# Mutations in a minibinder against a DUF6883 domain-containing protein

The starting design is an 85-residue, four-helix minibinder. Its third helix lies across helices and strands of the target, a DUF6883 domain-containing protein from Pseudomonadota.

Target sequence: MKLPNGAKAVVDIEKLRDYCLSAHHPEGRHKARVFLSALGMSASDADSLRGILLAEAAMNNDVSMVNADKYGCRYSLDVAVTCGSRVARVRSAWIIKAGEDFPRLTSCYVLRGDE

Starting design: MKFKHLTEAEQKQADTYIDLIYEARKNGDVEAYLSYWESYRRLFKKVEKRLSKISPDLVDQFYNEFDEQGLSPREFIKEQKAKNQ

Here is the predicted structure of the unmutated complex.
Amino acid sequence: MKLPNGAKAVVDIEKLRDYCLSAHHPEGRHKARVFLSALGMSASDADSLRGILLAEAAMNNDVSMVNADKYGCRYSLDVAVTCGSRVARVRSAWIIKAGEDFPRLTSCYVLRGDE
Amino acid sequence: MKFKHLTEAEQKQADTYIDLIYEARKNGDVEAYLSYWESYRRLFKKVEKRLSKISPDLVDQFYNEFDEQGLSPREFIKEQKAKNQ
């Protein structure tokens, strides 16, 4: 399936720069380490990663519905991300909050090589 | 079941906190949202401790599942500040 209203998706740059790709965040650094080792990506690549995730949110047909509750409906999209000569699979997670009609990125992380 | 590693009682507790967080968001109530979010985080920390006795990989998976829920108050707080300007 496609991400509902994926062309209107929102990716907060701070979730990438200051969490998922941040070597200094007490919790996010565990995601950041894998982005660095698998793709050579760091916080300075946040704008590039945001662009990739927005393009995939708008166009990718391989989206899965994960769950729903009163807060919203959640979706998962696995993306092959290329950075320089490296490629890795990245899982991006999205929510359409109750009362809204567009997806927001909740998190992303590199999948381990056992996909 | 929404989370693989919660007991049935823990899942009911999580559902209650999600409902309360939803009501706080709907009402624009930052203080209530933060309070219920902290209760929800404490439940997840309890489960994380249990999983850590089994495997570090389970802890990482569970933490990713927690992040994927999208209940963090950061965006909500920013939006409430923007409305008050």
């Amino acid at each position: 399936m496609k991400l509902p209203n994926g062309a209107k998706a929102v990716v907060d740059i701070e979730k990438l720069r200051d969490y998922c790709l941040s070597a200094h965040h007490p919790e996010g650094r565990h995601k950041a380490r894998v982005f660095l080792s698998a793709l050579g990506m760091s916080a300075s690549d946040a704008d590039s990663l945001r662009g990739i995730l927005l393009a995939e949110a708008a166009m990718n047909n391989d989206v899965s519905m994960v769950n729903a509750d009163k807060y919203g409906c959640r979706y998962s999209l696995d993306v092959a991300v290329t950075c320089g000569s490296r490629v890795a699979r990245v899982r991006s997670a999205w929510i359409i909050k109750a009362g809204e009609d567009f997806p927001r990125l909740t998190s992303c992380y590199v999948l381990r090589g056992d996909e | 079941m929404k989370f693989k590693h919660l007991t049935e009682a823990e899942q009911k507790q999580a559902d209650t906190y999600i409902d309360l967080i939803y009501e706080a968001r709907k009402n624009g109530d930052v203080e209530a949202y933060l309070s219920y979010w902290e209760s929800y985080r404490r439940l997840f920390k309890k489960v994380e401790k249990r999983l850590s006795k089994i495997s570090p990989d389970l802890v990482d998976q569970f933490y990713n599942e927690f992040d994927e829920q999208g209940l963090s108050p950061r965006e909500f707080i920013k939006e409430q500040k923007a409305k008050n300007q």

Binder helix 1 meets the target loop bearing Lys70 and Tyr71, helix 3 reaches target Tyr19, Lys31 and Tyr109, and helix 4 faces a charged patch around target Lys15 and Arg104. None of these binders has been made or assayed; all structures and binding effects are computed.

Each mutant is built on and compared with the reference, the best design so far. Mutations carry forward only when a mutant becomes the reference.

## Aspartate 19 to threonine

The Thr19 mutant is predicted to bind less well. Binder Asp19 forms a salt bridge with target Lys70, whereas threonine finds no lasting partner. The lost charge may not be the whole cause, since β-branched threonine also suits a helix poorly.

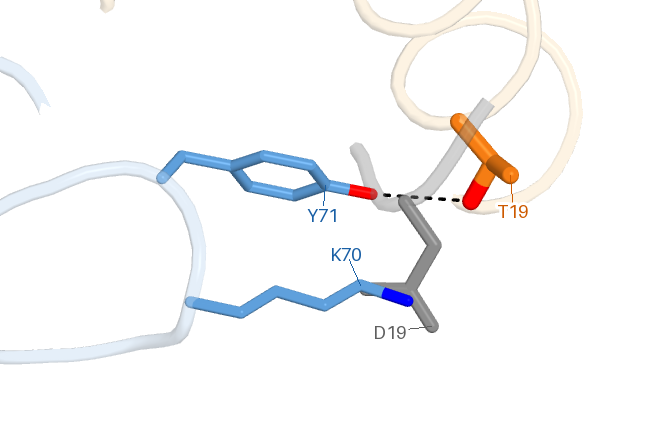
Aspartate 19 to threonine near target Lys70 and Tyr71, with the old side chain gray, the new one orange and target residues blue. Each close-up shows one of several predicted models, with close polar atoms joined by dashes; a bond that most other predictions lack is treated as absent in the text.

## Tyrosine 63 to histidine and glutamate 68 to proline

The predicted consequence of this pair is greatly weakened binding. Binder residue 63 moves from target Glu27 to His30 and Lys31, and residue 68 gives up target Ala93, Thr106 and Tyr109. The whole binder shifts. Proline, lacking an amide hydrogen, plausibly distorts helix 3, although the histidine may contribute too.

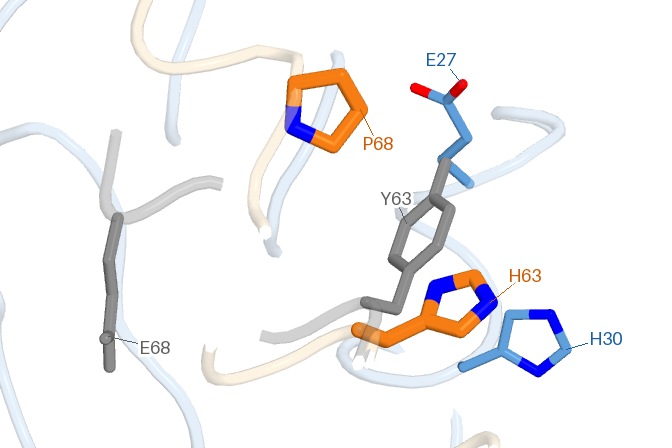
Glutamate 68 to proline and tyrosine 63 to histidine near target Glu27 and His30, with the old binder superposed on the new pose.

## Lysine 45 to arginine and glutamine 69 to leucine

The modeled complex suggests that these mutations loosen binding. Binder Gln69 rests against target Arg74 and shares a backbone hydrogen bond with it, while Leu69 only grazes it. Binder residue 45 makes little contact in either form, so position 69 is the likelier, though unproven, cause.

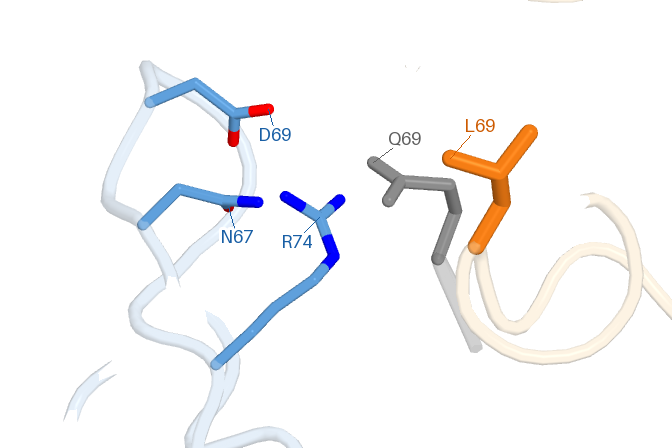
Glutamine 69 to leucine beside target Asn67, Asp69 and Arg74.

## Phenylalanine 62 to leucine and glutamate 75 to aspartate

With these mutations, predicted affinity rises, and the mutant becomes the reference. Binder Asp75 keeps the salt bridges to target Lys15 and Arg104 and adds one to Lys97, suggesting that the shorter acid fits this basic cluster. Binder residue 62 has no persistent target contact before or after, but it could adjust helix 3, where Asp60 now pairs with target Arg33. Either mutation may be responsible.

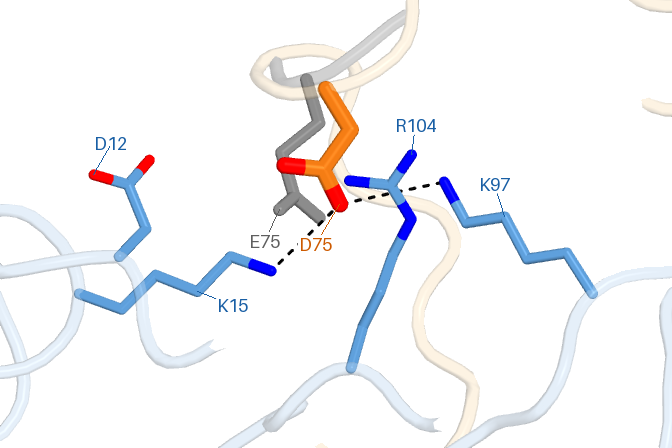
Glutamate 75 to aspartate among target Asp12, Lys15, Lys97 and Arg104.

## Isoleucine 18 to glutamine and glycine 70 to glutamate

Once these mutations are made, the modeled interaction is severely undermined. Binder Gln18 gains a backbone hydrogen bond with target Tyr71. Binder Glu70 pairs with target Lys15 and presses on Thr106, which glycine only brushes. However, binder Arg25 loses target Tyr71, Lys97 and Ala98, so the local gains apparently come at the expense of fit elsewhere.

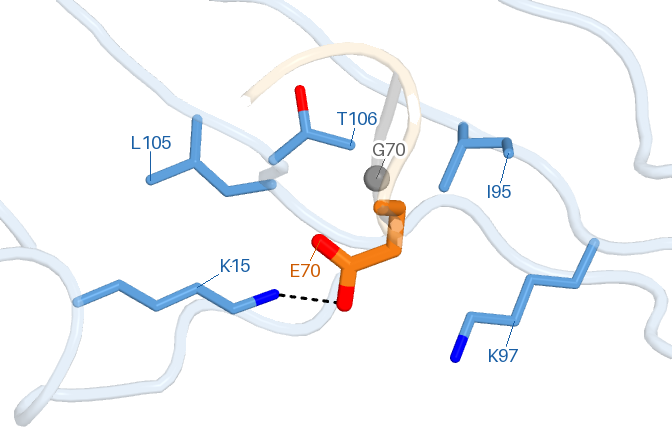
Glycine 70 to glutamate near target Lys15, Ile95, Lys97 and Thr106.

## Glycine 70 to aspartate and arginine 74 to lysine

After these mutations, the binder is expected to hold the target far more loosely than the reference does. Binder Asp70 forms salt bridges with target Lys15 and Lys97, but binder Lys74 loses most of arginine's packing against target Glu14 and Lys15. Binder Tyr22 and Arg25 also shed contacts. Both crowding at the loop and lost packing could contribute.

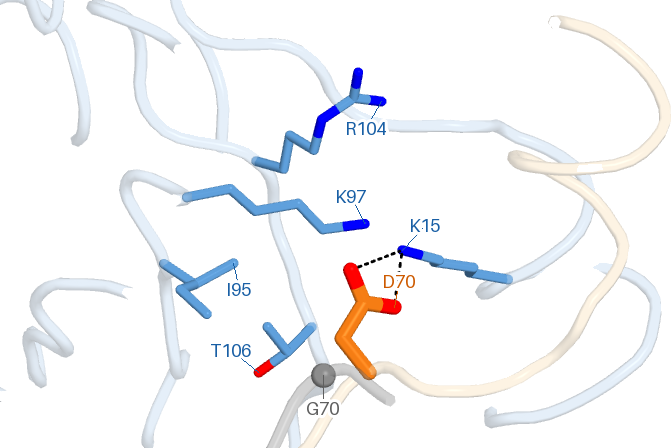
Glycine 70 to aspartate among target Lys15, Lys97, Arg104 and Thr106.

## Aspartate 19 to glutamate and glycine 70 to aspartate

Predicted binding is impaired in this mutant. Binder Glu19 keeps its charge yet loses the bridge to target Lys70. Binder Asp70 engages target Lys15 and Thr106, while binder Tyr22 and Arg25 again lose packing. This recurrence suggests that a side chain at position 70 disturbs the seating of helix 1.

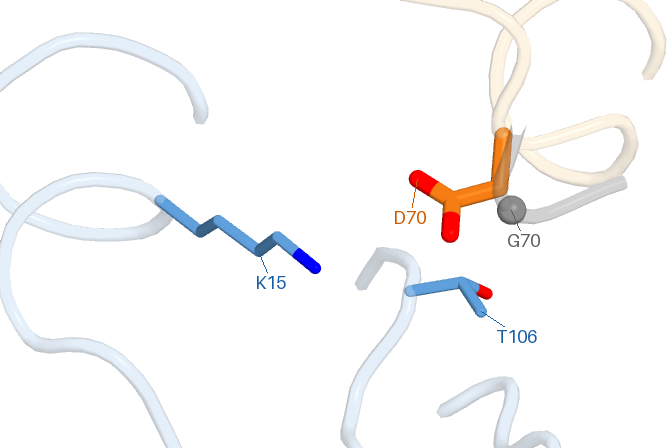
Glycine 70 to aspartate beside target Lys15 and Thr106.

## Glycine 70 to serine

The computed consequence of this mutation is much weaker binding. Binder Ser70 settles against target Thr106, and binder Arg25 loses target Tyr71, Lys97 and Ala98. Here position 70 changes alone, and even a small neutral side chain is costly. The loop probably needs the close approach or unusual backbone angles that glycine allows.

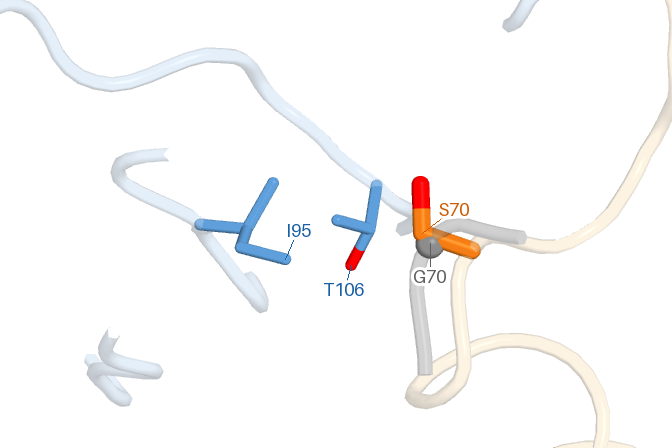
Glycine 70 to serine beside target Ile95 and Thr106.

## Phenylalanine 66 to arginine

The model suggests that this mutation tightens binding, making the mutant the new reference. Binder Phe66 has no stable target contact, whereas Arg66 hydrogen-bonds to target Tyr19 and forms a salt bridge with Glu27. Its long, positively charged side chain suits both the hydroxyl and the carboxylate, apparently outweighing some lost packing by binder Tyr22 and Arg25.

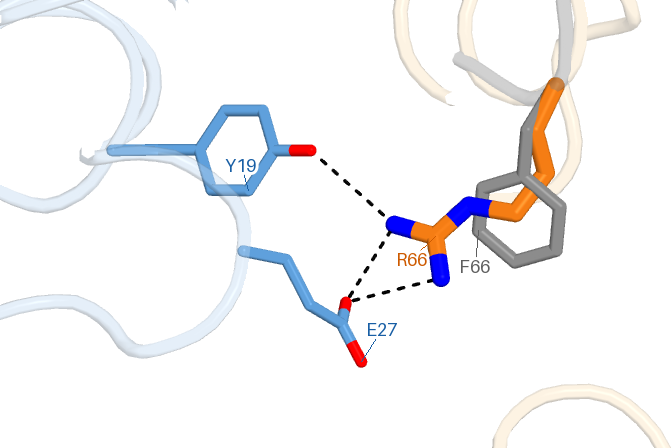
Phenylalanine 66 to arginine with target Tyr19 and Glu27.

## Glutamate 48 to aspartate

With this mutation, predicted affinity stays about where it was, and the reference stands. Binder Glu48 bridges to target Arg29 and hydrogen-bonds to His30; the shorter aspartate merely skims His30. These contacts may be worth little, or renewed contacts from binder Tyr22 and Arg25 may compensate.

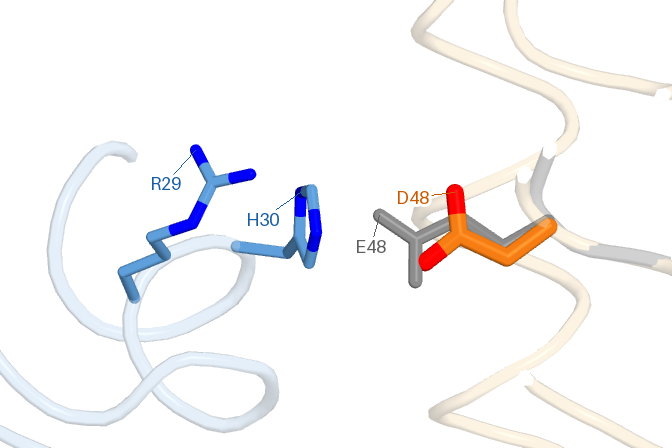
Glutamate 48 to aspartate near target Arg29 and His30.

## Glutamate 68 to phenylalanine

Once this mutation is made, the predicted interaction remains about as strong as in the reference. Binder Phe68 loses the hydrogen bond to target Tyr109 but lies against Val66, Ser76 and Ala93, while binder Arg66 loses its bond to target Tyr19. New nonpolar packing seems to balance the polar losses. Glutamate is retained.

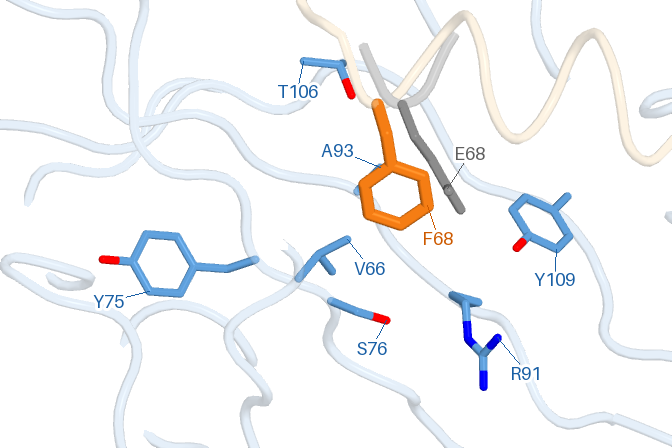
Glutamate 68 to phenylalanine among target Val66, Ser76, Ala93 and Tyr109.

## Aspartate 57 to glutamate

After this mutation, the binder is predicted to hold on about as tightly as the reference, which stays in place. Binder Glu57 does not maintain aspartate's salt bridge with target Arg112. That pairing, near the end of the target chain, probably contributes little.

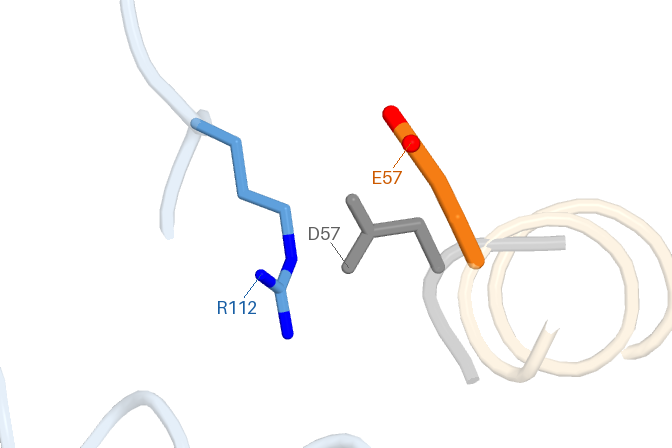
Aspartate 57 to glutamate near target Arg112.

## Tyrosine 22 to threonine and arginine 66 to lysine

This mutant's predicted binding is severely impaired. In the reference, binder Tyr22 lies against target Tyr71, and binder Arg66 links target Tyr19 and Glu27. The mutant cannot be placed reliably, so its contacts are unknown. Losing the aromatic ring, the guanidinium group or both could explain the result.

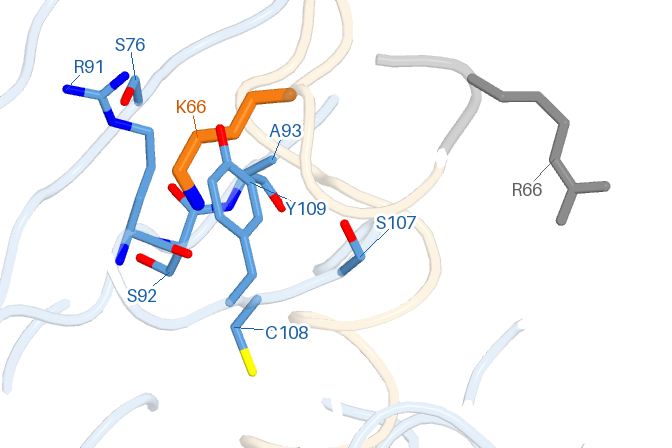
Arginine 66 to lysine, with the mutant superposed on the earlier pose and target Arg91, Ala93, Ser107 and Tyr109 drawn.

## Aspartate 67 to glutamine and glycine 70 to tyrosine

The expected consequence of this pair is sharply weakened binding. Binder residue 67 trades its hydrogen bond to target Tyr19 and salt bridge to Lys31 for contact with Ala93. Binder Tyr70 lies against target Ile95 and Lys97. Removing a polar anchor and adding bulk in place of glycine are both plausible causes.

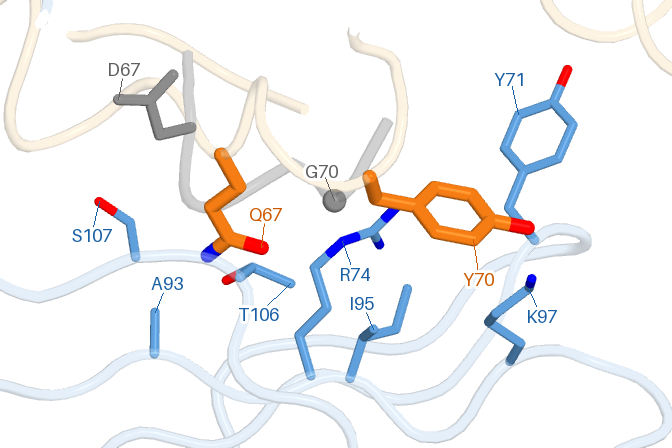
Aspartate 67 to glutamine and glycine 70 to tyrosine near target Ala93, Ile95, Lys97 and Thr106.

## Aspartate 57 to glutamate and arginine 74 to serine

Modeling suggests that this pair tightens binding, and the mutant becomes the reference. Binder Glu57 here keeps the bridge to target Arg112. Binder Ser74 gives up arginine's packing against target Glu14 and scarcely reaches Lys15, while binder Tyr22 and Arg25 regain packing. Because the position 57 mutation alone is neutral, the serine appears necessary for the gain. It may relieve crowding or repulsion near target Lys15, although its own contacts do not establish this.

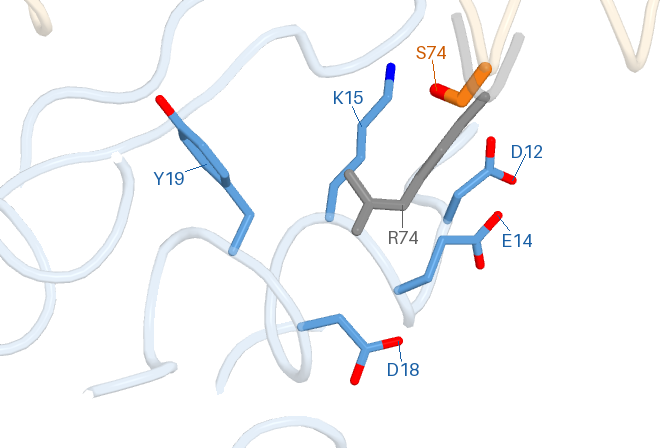
Arginine 74 to serine near target Asp12, Glu14, Lys15 and Asp18.

## Aspartate 19 to asparagine

With this mutation, computed affinity is essentially unchanged, and aspartate is kept. Binder Asn19 loses the salt bridge to target Lys70, as threonine does. The bridge thus seems dispensable in this reference, and threonine's penalty may reflect its shape or the earlier background.

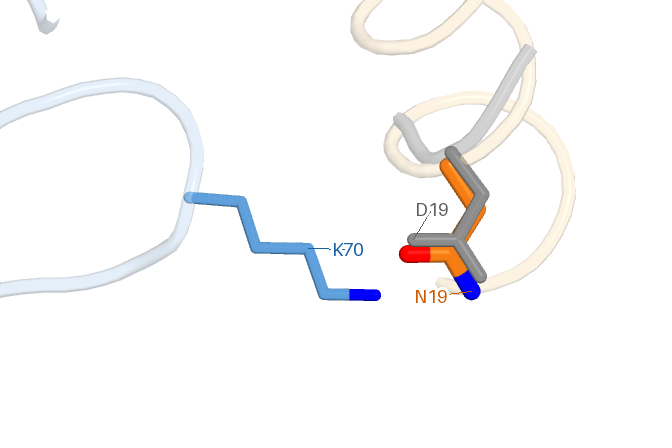
Aspartate 19 to asparagine beside target Lys70.

## Aspartate 67 to alanine and glutamate 68 to aspartate

Once both mutations are made, the predicted interaction is greatly weakened. Binder Ala67 cannot make aspartate's polar bonds to target Tyr19 and Lys31, and binder Asp68 loses target Ala93 and Tyr109. Helix 1 loses packing too. Shortening these neighbors together probably removes the central hold of helix 3.

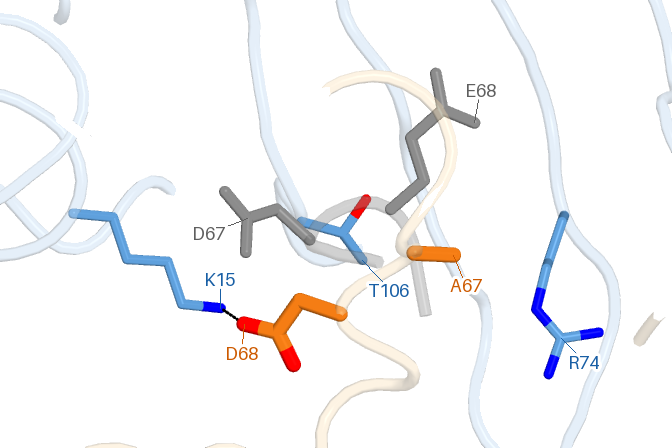
Aspartate 67 to alanine and glutamate 68 to aspartate near target Lys15, Arg74 and Thr106, with the old binder superposed on the new pose.

## Aspartate 19 to tyrosine and glutamate 79 to glutamine

After these mutations, the modeled binder holds the target more loosely than the reference does. Binder Tyr19 loses target Lys70 and only brushes Tyr71. Binder residue 79 exchanges its salt bridge with target Lys97 for a hydrogen bond to Glu100, previously a like-charged neighbor. Easing that repulsion apparently fails to offset the combined losses, which include the bond from binder Tyr33 to target Tyr71.

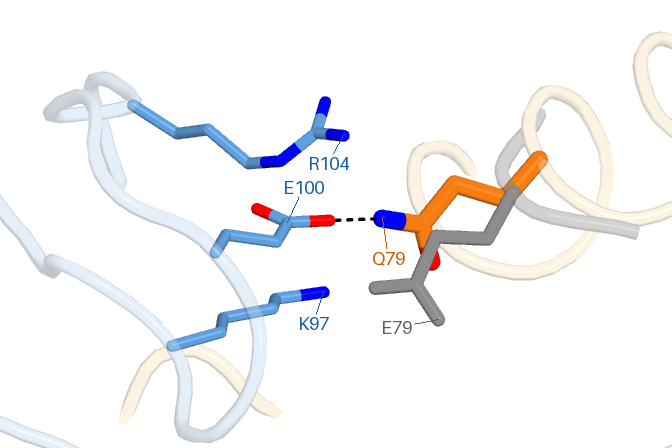
Glutamate 79 to glutamine among target Lys97, Glu100 and Arg104.

## The final design

The best design carries aspartate 57 to glutamate, phenylalanine 62 to leucine, phenylalanine 66 to arginine, arginine 74 to serine and glutamate 75 to aspartate. It is predicted to bind far better than the starting design, with a confidently modeled interface.

Final sequence: MKFKHLTEAEQKQADTYIDLIYEARKNGDVEAYLSYWESYRRLFKKVEKRLSKISPELVDQLYNERDEQGLSPSDFIKEQKAKNQ

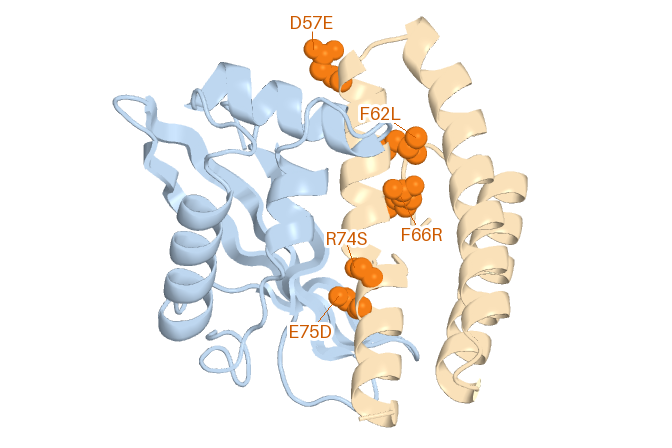
The final complex, with the target pale blue, the binder pale orange and side chains that differ from the start as orange spheres.

## What this target wants from a binder

The predictions favor a polar anchor on helix 3: arginine at binder position 66 for target Tyr19 and Glu27, and aspartate at 67 for target Tyr19 and Lys31. Binder position 68 accepts glutamate or phenylalanine, both large enough to reach target Ala93, and glutamine at 69 appears to suit target Arg74. On helix 1, binder Tyr22 and Arg25 supply an aromatic ring and a long side chain to cover target Tyr71. On helix 4, the favored design has a small residue at 74 and acids at 75 and 79 facing target Lys15, Lys97 and Arg104, although these positions change only in paired mutations.

The clearest thing to avoid is any replacement of binder Gly70, even one that adds salt bridges. The predictions also disfavor threonine at binder position 19 and, on the evidence of paired mutations, proline at 68 or loss of the acid at 67. The salt bridges from binder positions 19, 48 and 57 can each be lost through a conservative mutation at little predicted cost.